Biochemist: The target is the bacterial regulatory protein GemA, and the binder is a nanobody.

Target sequence: MSRTSMIKVIHIARRDLHLDDDTYRALLGTAVPGKTSCSDMTVNELQHVIKALEAKGFKSKPQRRSKRRMSAPSDVSLKIRAIWKTMFNEGFIRDGSDIALDRFVQRQTRIRNGGAGVSSLEWLRGDAEANFLESLKQWHIRGMKETMLAHRVRLPENPVTGDESRDYDTICSAYADAARRWIK

Starting nanobody: QVQLQESGGGLVQAGESLRLSCAASGGTFSELAMGWFRQAPGKEREFVASITGSDGRIYAMDFVKGRFTISRDNSKNTLYLQMNSLKPEDTAVYYCAATDEFINLGNPSAAEYWGQGTQVTVSS

Backbone model:
Amino acid sequence: MSRTSMIKVIHIARRDLHLDDDTYRALLGTAVPGKTSCSDMTVNELQHVIKALEAKGFKSKPQRRSKRRMSAPSDVSLKIRAIWKTMFNEGFIRDGSDIALDRFVQRQTRIRNGGAGVSSLEWLRGDAEANFLESLKQWHIRGMKETMLAHRVRLPENPVTGDESRDYDTICSAYADAARRWIK
Amino acid sequence: QVQLQESGGGLVQAGESLRLSCAASGGTFSELAMGWFRQAPGKEREFVASITGSDGRIYAMDFVKGRFTISRDNSKNTLYLQMNSLKPEDTAVYYCAATDEFINLGNPSAAEYWGQGTQVTVSS
């Protein structure tokens, strides 16, 4: 979320919570000691202000596309969590907890040149969320295909080209049928 | 980018011991699940043992339990495989592998990073 967008969210939150100036300035100073104006804050400090406003009852509403969904899970987010649990139950992931998923998200979104990863799935939005979903599907596909091949199960094929299927749902269905032979 | 370098392979007699090392660089070692795979001539690469980054939990195949010990030294960013009571059937190229600590490193496809391999030859 951009600095400009965060400042806009803070102004909306002040209005929605009906904070007078004294209460607003006190909230800023508590969230970011030594500062009473958003103009003086870094992106990280502005995030602390937003968290403080949320603790006072502000619900992140539609501002920009990503802010509207901050307080509720997205359809993509729910799918990511479901795939994580499935991979755990199938033995591809050693820890199926939400905490483990958040740490995995953070590591997988960390950029090589010193960028911090996204600290939890809840903060992942837009193209980054979609890219993570596709990456997770590829992890799952690799495990399923290798396990099926180890048990000499024929991989599903694209009916037009004859090549191995690249459709995630097709591969999951084939794996679920085959796995009945070795998962009890 | 994580880089892995194996060492310690060689020719030994049956019943002898050998210790393999794998030095890791370019990442955060404690966030990696690490393990050993091996590939005998004419066979596919197979899992030997792995160890998680955060809690040191070990997974090993039955054929090596009691003979091989996997360990890691996070202060040296190094993975080890102590191989005791070696048999001719242990002859293979041994590979160090790594992936995210929450991925079960039990199949070659789970590995993100590989070393170049080190030859272990056990003569009778």

How does the starting design sit?

Structural biologist: Every structure and binding effect here is a prediction, not a measurement. Numbering runs sequentially along each chain, not by an antibody scheme.

The nanobody's CDR3 does most of the work. Its residues 101 to 104 lie along the target's Gly91 to Arg94 loop, making backbone hydrogen bonds, while its Ile103 packs against the target's helical Phe104 and Trp139. Three target arginines meet binder carboxylates: Arg94 pairs with Asp55 and Glu101, Arg107 with Asp100, and Arg110 with Glu31.

Biochemist: What do I103F and A111V do together in CDR3?

Structural biologist: That candidate outperforms the start in silico and becomes the baseline. The pose shifts, and the binder's Phe103 keeps the target's Trp139 while trading Phe104 for Met87 and Ile93. The binder's Val111 only grazes the target's Arg142, where alanine had no steady contact. The larger ring may fill this hydrophobic patch better, but neither substitution is tested alone.

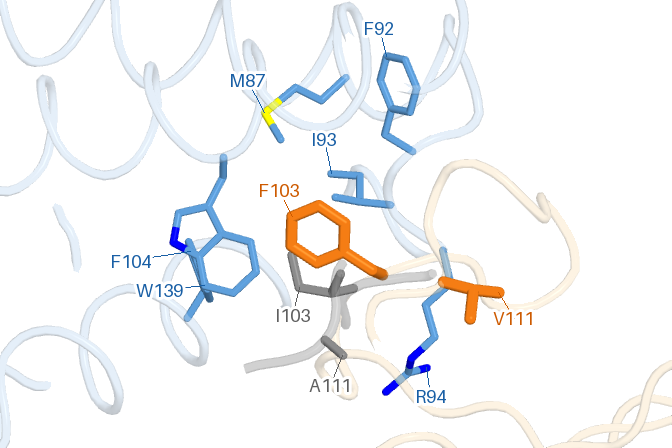
I103F and A111V near the target's Met87, Ile93 and Trp139, with old side chains gray, new ones orange and target residues blue. Here and below, any dashes link polar atoms that lie close in one sampled model; some don't hold up in repeat predictions, and the text doesn't count them.

Biochemist: And V111D with E112D?

Structural biologist: Computed binding drops sharply, so the baseline stands. The binder's Val111 and Glu112 both lie by the target's Arg142, which might seem to welcome aspartates. The candidate has no reliable pose, however, so contacts cannot explain the loss.

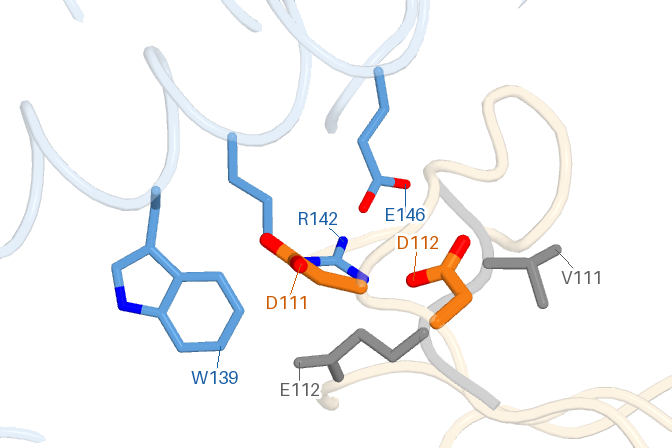
V111D and E112D laid onto the earlier pose, beside the target's Trp139, Arg142 and Glu146.

Biochemist: What about E112M?

Structural biologist: It is predicted to stabilize the complex, and it carries forward. The binder's Glu112 rested against the target's Arg142 without a salt bridge. Methionine keeps that contact and adds the target's Trp139. A flexible, nonpolar chain probably suits the indole ring better than a carboxylate does.

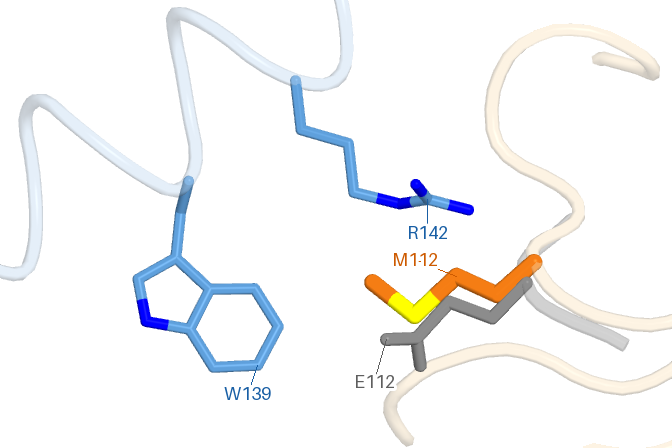
E112M beside the target's Trp139 and Arg142.

Biochemist: How does D100N with F103L fare?

Structural biologist: It scores far below the baseline and is dropped. The binder's Asp100 forms a salt bridge with the target's Arg107, and its Phe103 rests on Ile93 and Trp139. The candidate gives up both the charge and the ring, and no dependable pose emerges. Either loss could be responsible.

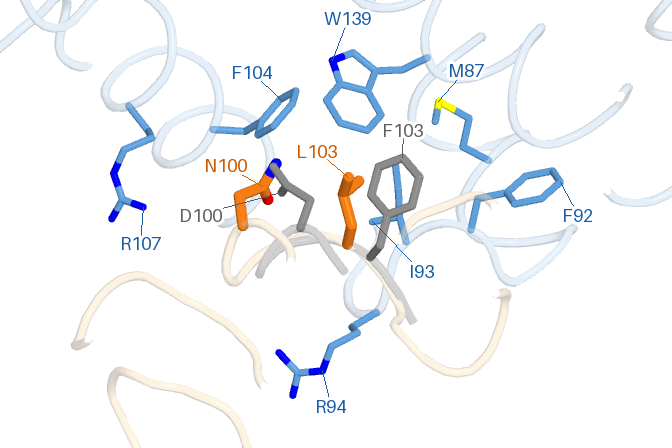
F103L and D100N with the target's Ile93, Phe104, Arg107 and Trp139.

Biochemist: What happens with E31K in CDR1 and T52D in CDR2?

Structural biologist: Predicted binding is greatly reduced, and neither is kept. In the baseline, the binder's Glu31 pairs with the target's Arg110, and its Thr52 touches Arg94. Lysine would put a positive charge near the target's Arg107 and Arg110, so repulsion is plausible. With the pose uncertain, though, I cannot clear the aspartate.

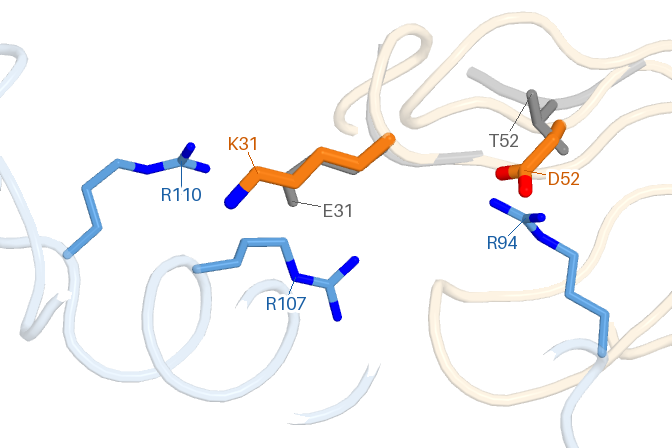
T52D and E31K laid onto the earlier pose, near the target's Arg94, Arg107 and Arg110.

Biochemist: And E31D alone?

Structural biologist: Predicted binding is essentially unchanged, so glutamate stays. The shorter aspartate only brushes the target's Arg107 and Arg110, losing the salt bridge. That bridge seems dispensable here, although a new backbone hydrogen bond from the binder's Val111 to the target's Arg142 may compensate.

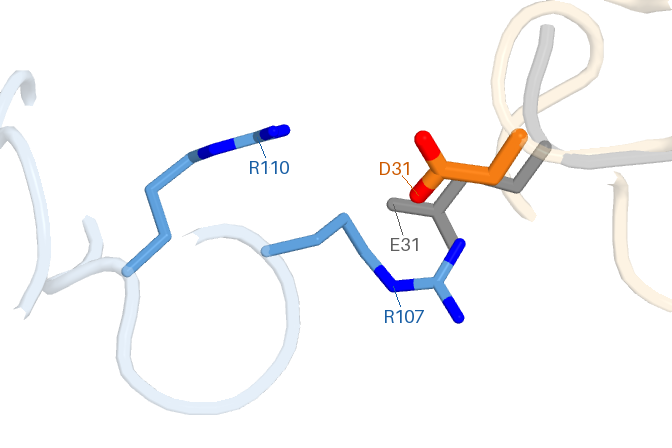
E31D beside the target's Arg107 and Arg110.

Biochemist: What does N107R do in the nanobody's CDR3?

Structural biologist: Computed binding goes up, giving a new baseline. The binder's Asn107 donated a hydrogen bond to the backbone of the target's Gly91. Arginine instead lies against the target's Glu146 and hydrogen bonds to Thr147, so its reach and charge plausibly suit that helix. The pose also shifts, restoring the starting salt bridge between the binder's Asp55 and the target's Arg94, so the gain may not all be local.

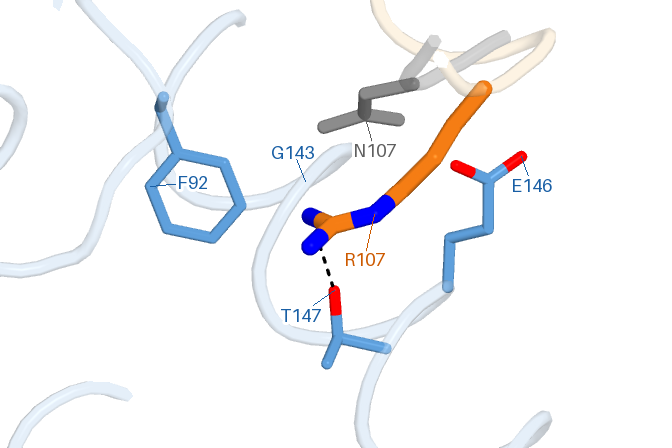
N107R with the old binder laid onto the new pose, near the target's Phe92, Glu146 and Thr147.

Biochemist: And its neighbor, with P108V?

Structural biologist: The candidate scores level with the baseline and is not adopted. The binder's Pro108 hardly meets the target's Glu146. Valine, which has the amide hydrogen that proline lacks, makes a backbone hydrogen bond to it. Perhaps losing proline's rigidity offsets that bond.

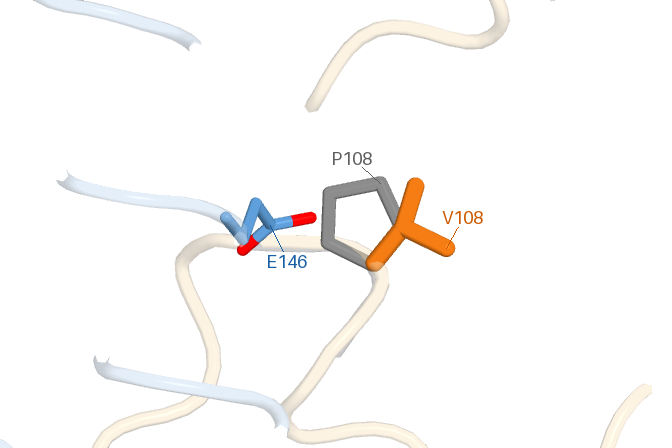
P108V beside the target's Glu146.

Biochemist: How about R107V on the binder?

Structural biologist: It underperforms in silico, so arginine remains. Valine still touches the target's Glu146 but loses the hydrogen bond to Thr147. Since asparagine also does less well, the position appears to favor a long, positively charged donor.

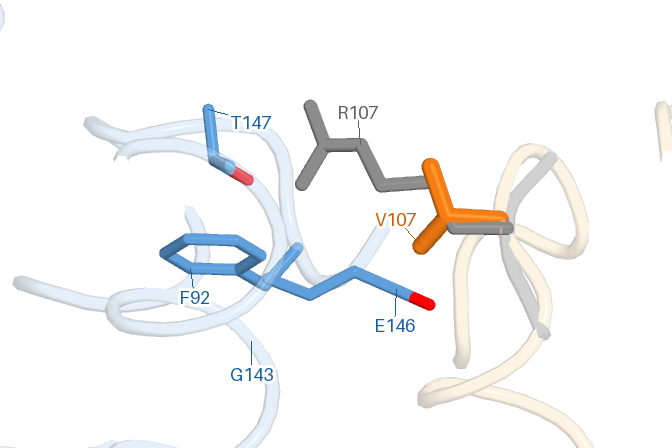
R107V near the target's Phe92, Glu146 and Thr147.

Biochemist: What comes of N104D with A110P?

Structural biologist: The pair is predicted to destabilize the complex severely and is discarded. The binder's Asn104 hydrogen bonds to the backbone of the target's Gly91 and Phe92, while its Ala110 skims Trp139. Aspartate cannot donate a side-chain hydrogen bond as asparagine does, and proline may distort CDR3. Without a trustworthy pose, both remain guesses.

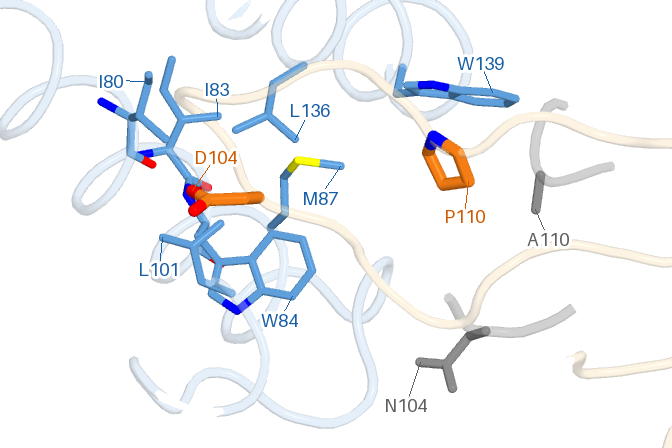
N104D and A110P laid onto the earlier pose, with target residues including Trp84, Met87 and Trp139.

Biochemist: And E31D combined with M112L?

Structural biologist: Computed binding falls a long way, and the baseline holds. This time the binder's Asp31 keeps the salt bridge to the target's Arg110. Its Leu112 touches only the target's Trp139, whereas methionine now spans Trp139 and Phe104. Since E31D was neutral on an earlier baseline, I suspect the shorter, branched leucine, though so small a contact change hardly explains so large a drop.

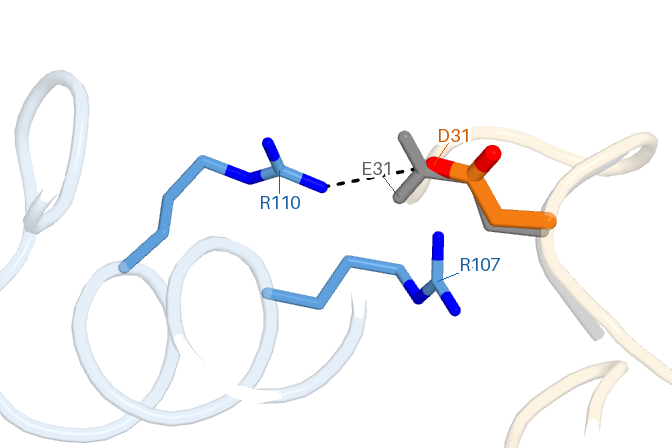
E31D with the target's Arg107 and Arg110.

Biochemist: What about T52F and F102Q?

Structural biologist: That candidate scores below the baseline and is set aside. The binder's Phe52 touches the target's Arg94, as threonine did. Its Gln102 keeps the backbone bond to Arg94 and the contact with Trp84, and hydrogen bonds to the Asp95 backbone, but loses the ring's packing on the target's Ala100, Arg103 and Arg107. The binder's Asn104 also loses its hydrogen bonds to the target's Gly91 and Phe92. That loosened loop pairing may be the cost, and either substitution could cause it.

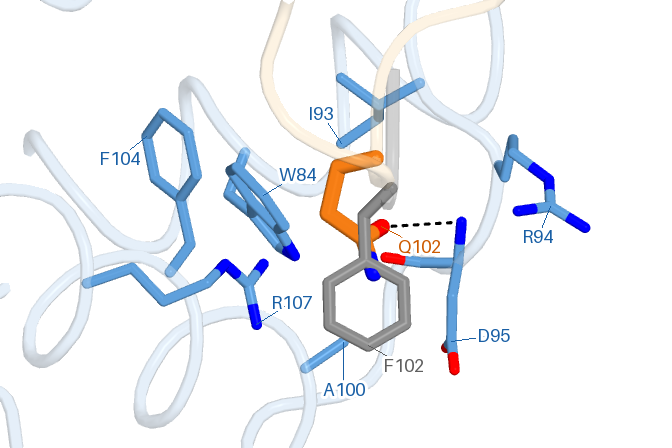
F102Q among the target's Trp84, Arg94, Asp95, Ala100 and Arg107.

Biochemist: Does L32Y in CDR1 matter?

Structural biologist: It neither outperforms nor underperforms in silico, so the baseline keeps leucine. The binder's Leu32 has no stable target contact, and tyrosine merely grazes the target's Ile111. The position is probably too peripheral to contribute much.

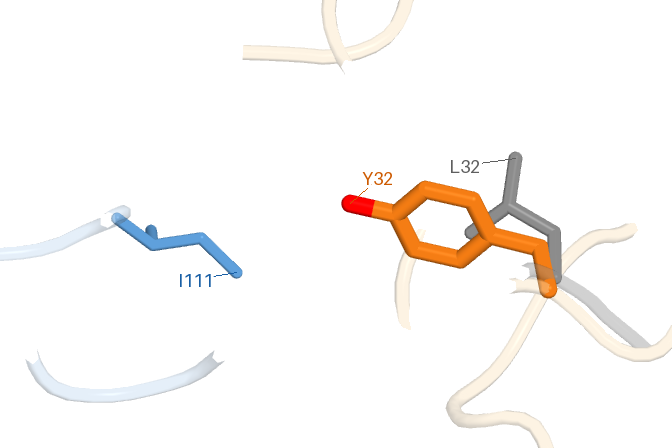
L32Y near the target's Ile111.

Biochemist: What about E31D, L32Y, F102G and G106N all at once?

Structural biologist: Predicted binding is improved, and all four enter the baseline. The binder's Asp31 keeps glutamate's contacts, while its positions 32 and 106 have no steady contact before or after. Its Gly102 sheds all the ring's packing yet retains the backbone bond to the target's Arg94. New hydrogen bonds join the binder's Asp100 to the target's Gln108, and the binder's Val111 backbone to the target's Arg142. Glycine might let CDR3 settle more comfortably, but no single substitution can take the credit.

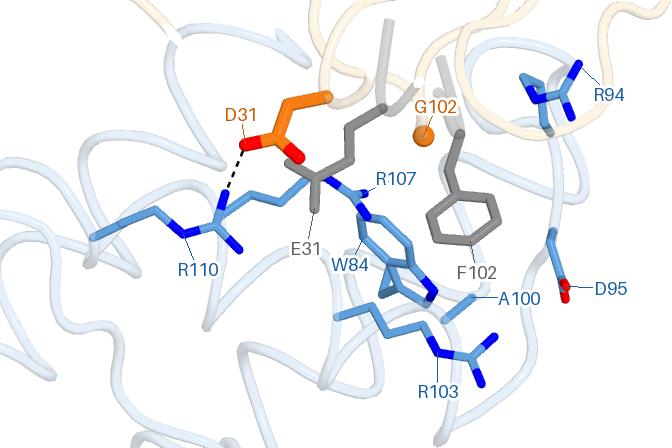
F102G and E31D with the target's Trp84, Arg94, Arg103, Arg107 and Arg110.

Biochemist: How does P108V behave in this background?

Structural biologist: Computed binding stays about the same, and proline is retained. Valine again replaces glancing contacts with a backbone hydrogen bond to the target's Glu146. An extra bond in a model need not mean better predicted binding.

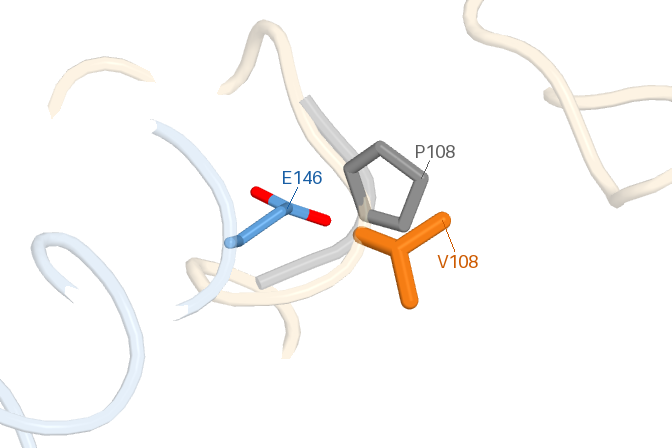
P108V next to the target's Glu146.

Biochemist: And D55N in CDR2 with D100S?

Structural biologist: They underperform badly in silico and are not kept. The binder's Asp55 only brushes the target's Arg94, and asparagine loses even that. The binder's Ser100 still touches the target's Phe104 but forfeits the salt bridge to Arg107 and the hydrogen bond to Gln108. Position 100 is the likelier cause, since both candidates that remove its charge fare poorly, though each carries another substitution.

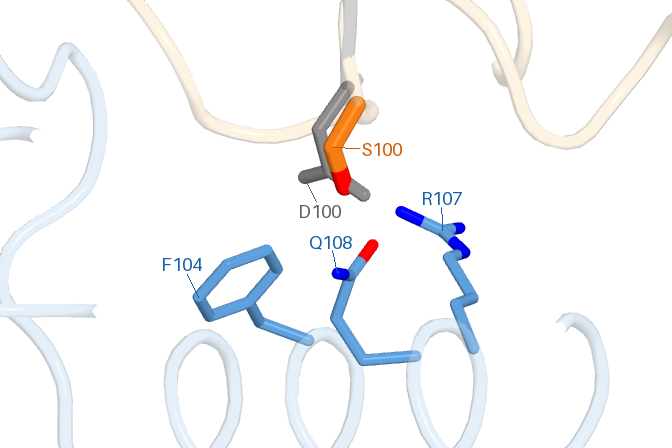
D100S with the target's Phe104, Arg107 and Gln108.

Biochemist: Which design comes out best overall?

Structural biologist: The one carrying E31D, L32Y, F102G, I103F, G106N, N107R, A111V and E112M. It scores far above the start, with a confidently predicted interface.

Final nanobody: QVQLQESGGGLVQAGESLRLSCAASGGTFSDYAMGWFRQAPGKEREFVASITGSDGRIYAMDFVKGRFTISRDNSKNTLYLQMNSLKPEDTAVYYCAATDEGFNLNRPSAVMYWGQGTQVTVSS

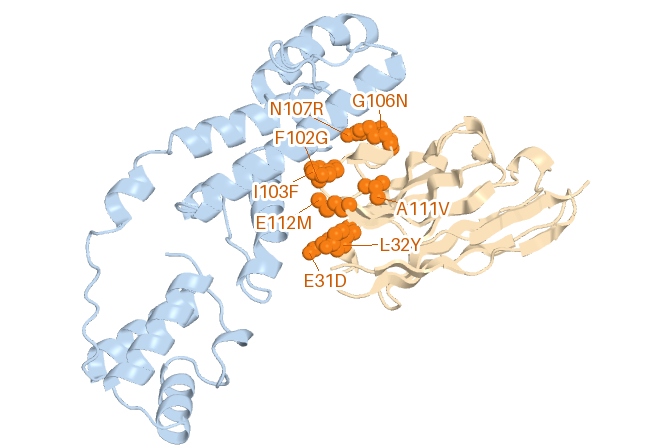
The final complex, with the target pale blue, the binder pale orange and side chains that differ from the start as orange spheres.

Biochemist: So what does this target want from a binder?

Structural biologist: The predictions favor a CDR3 that pairs with the target's Gly91 to Arg94 loop through the backbone at binder position 102 and an asparagine at 104. A large side chain at 102 is not required. They also favor covering the target's hydrophobic patch around Ile93, Phe104 and Trp139, with phenylalanine at binder position 103 and methionine at 112.

Around that core, the preferred binder residues are aspartate at 100, facing the target's Arg107 and Gln108, either acid at 31 near Arg110, and arginine at 107 beside Glu146. The binder's Ser109 also hydrogen bonds to that glutamate, though it is never varied. Binder positions 32 and 108 tolerate the alternatives tried.

The clearest things to avoid are valine at binder position 107 and glutamate in place of methionine at 112. Paired substitutions also argue, less directly, against neutralizing 100, reversing the charge at 31, placing leucine at 103 or 112, or putting aspartate at 104, 111 or 112.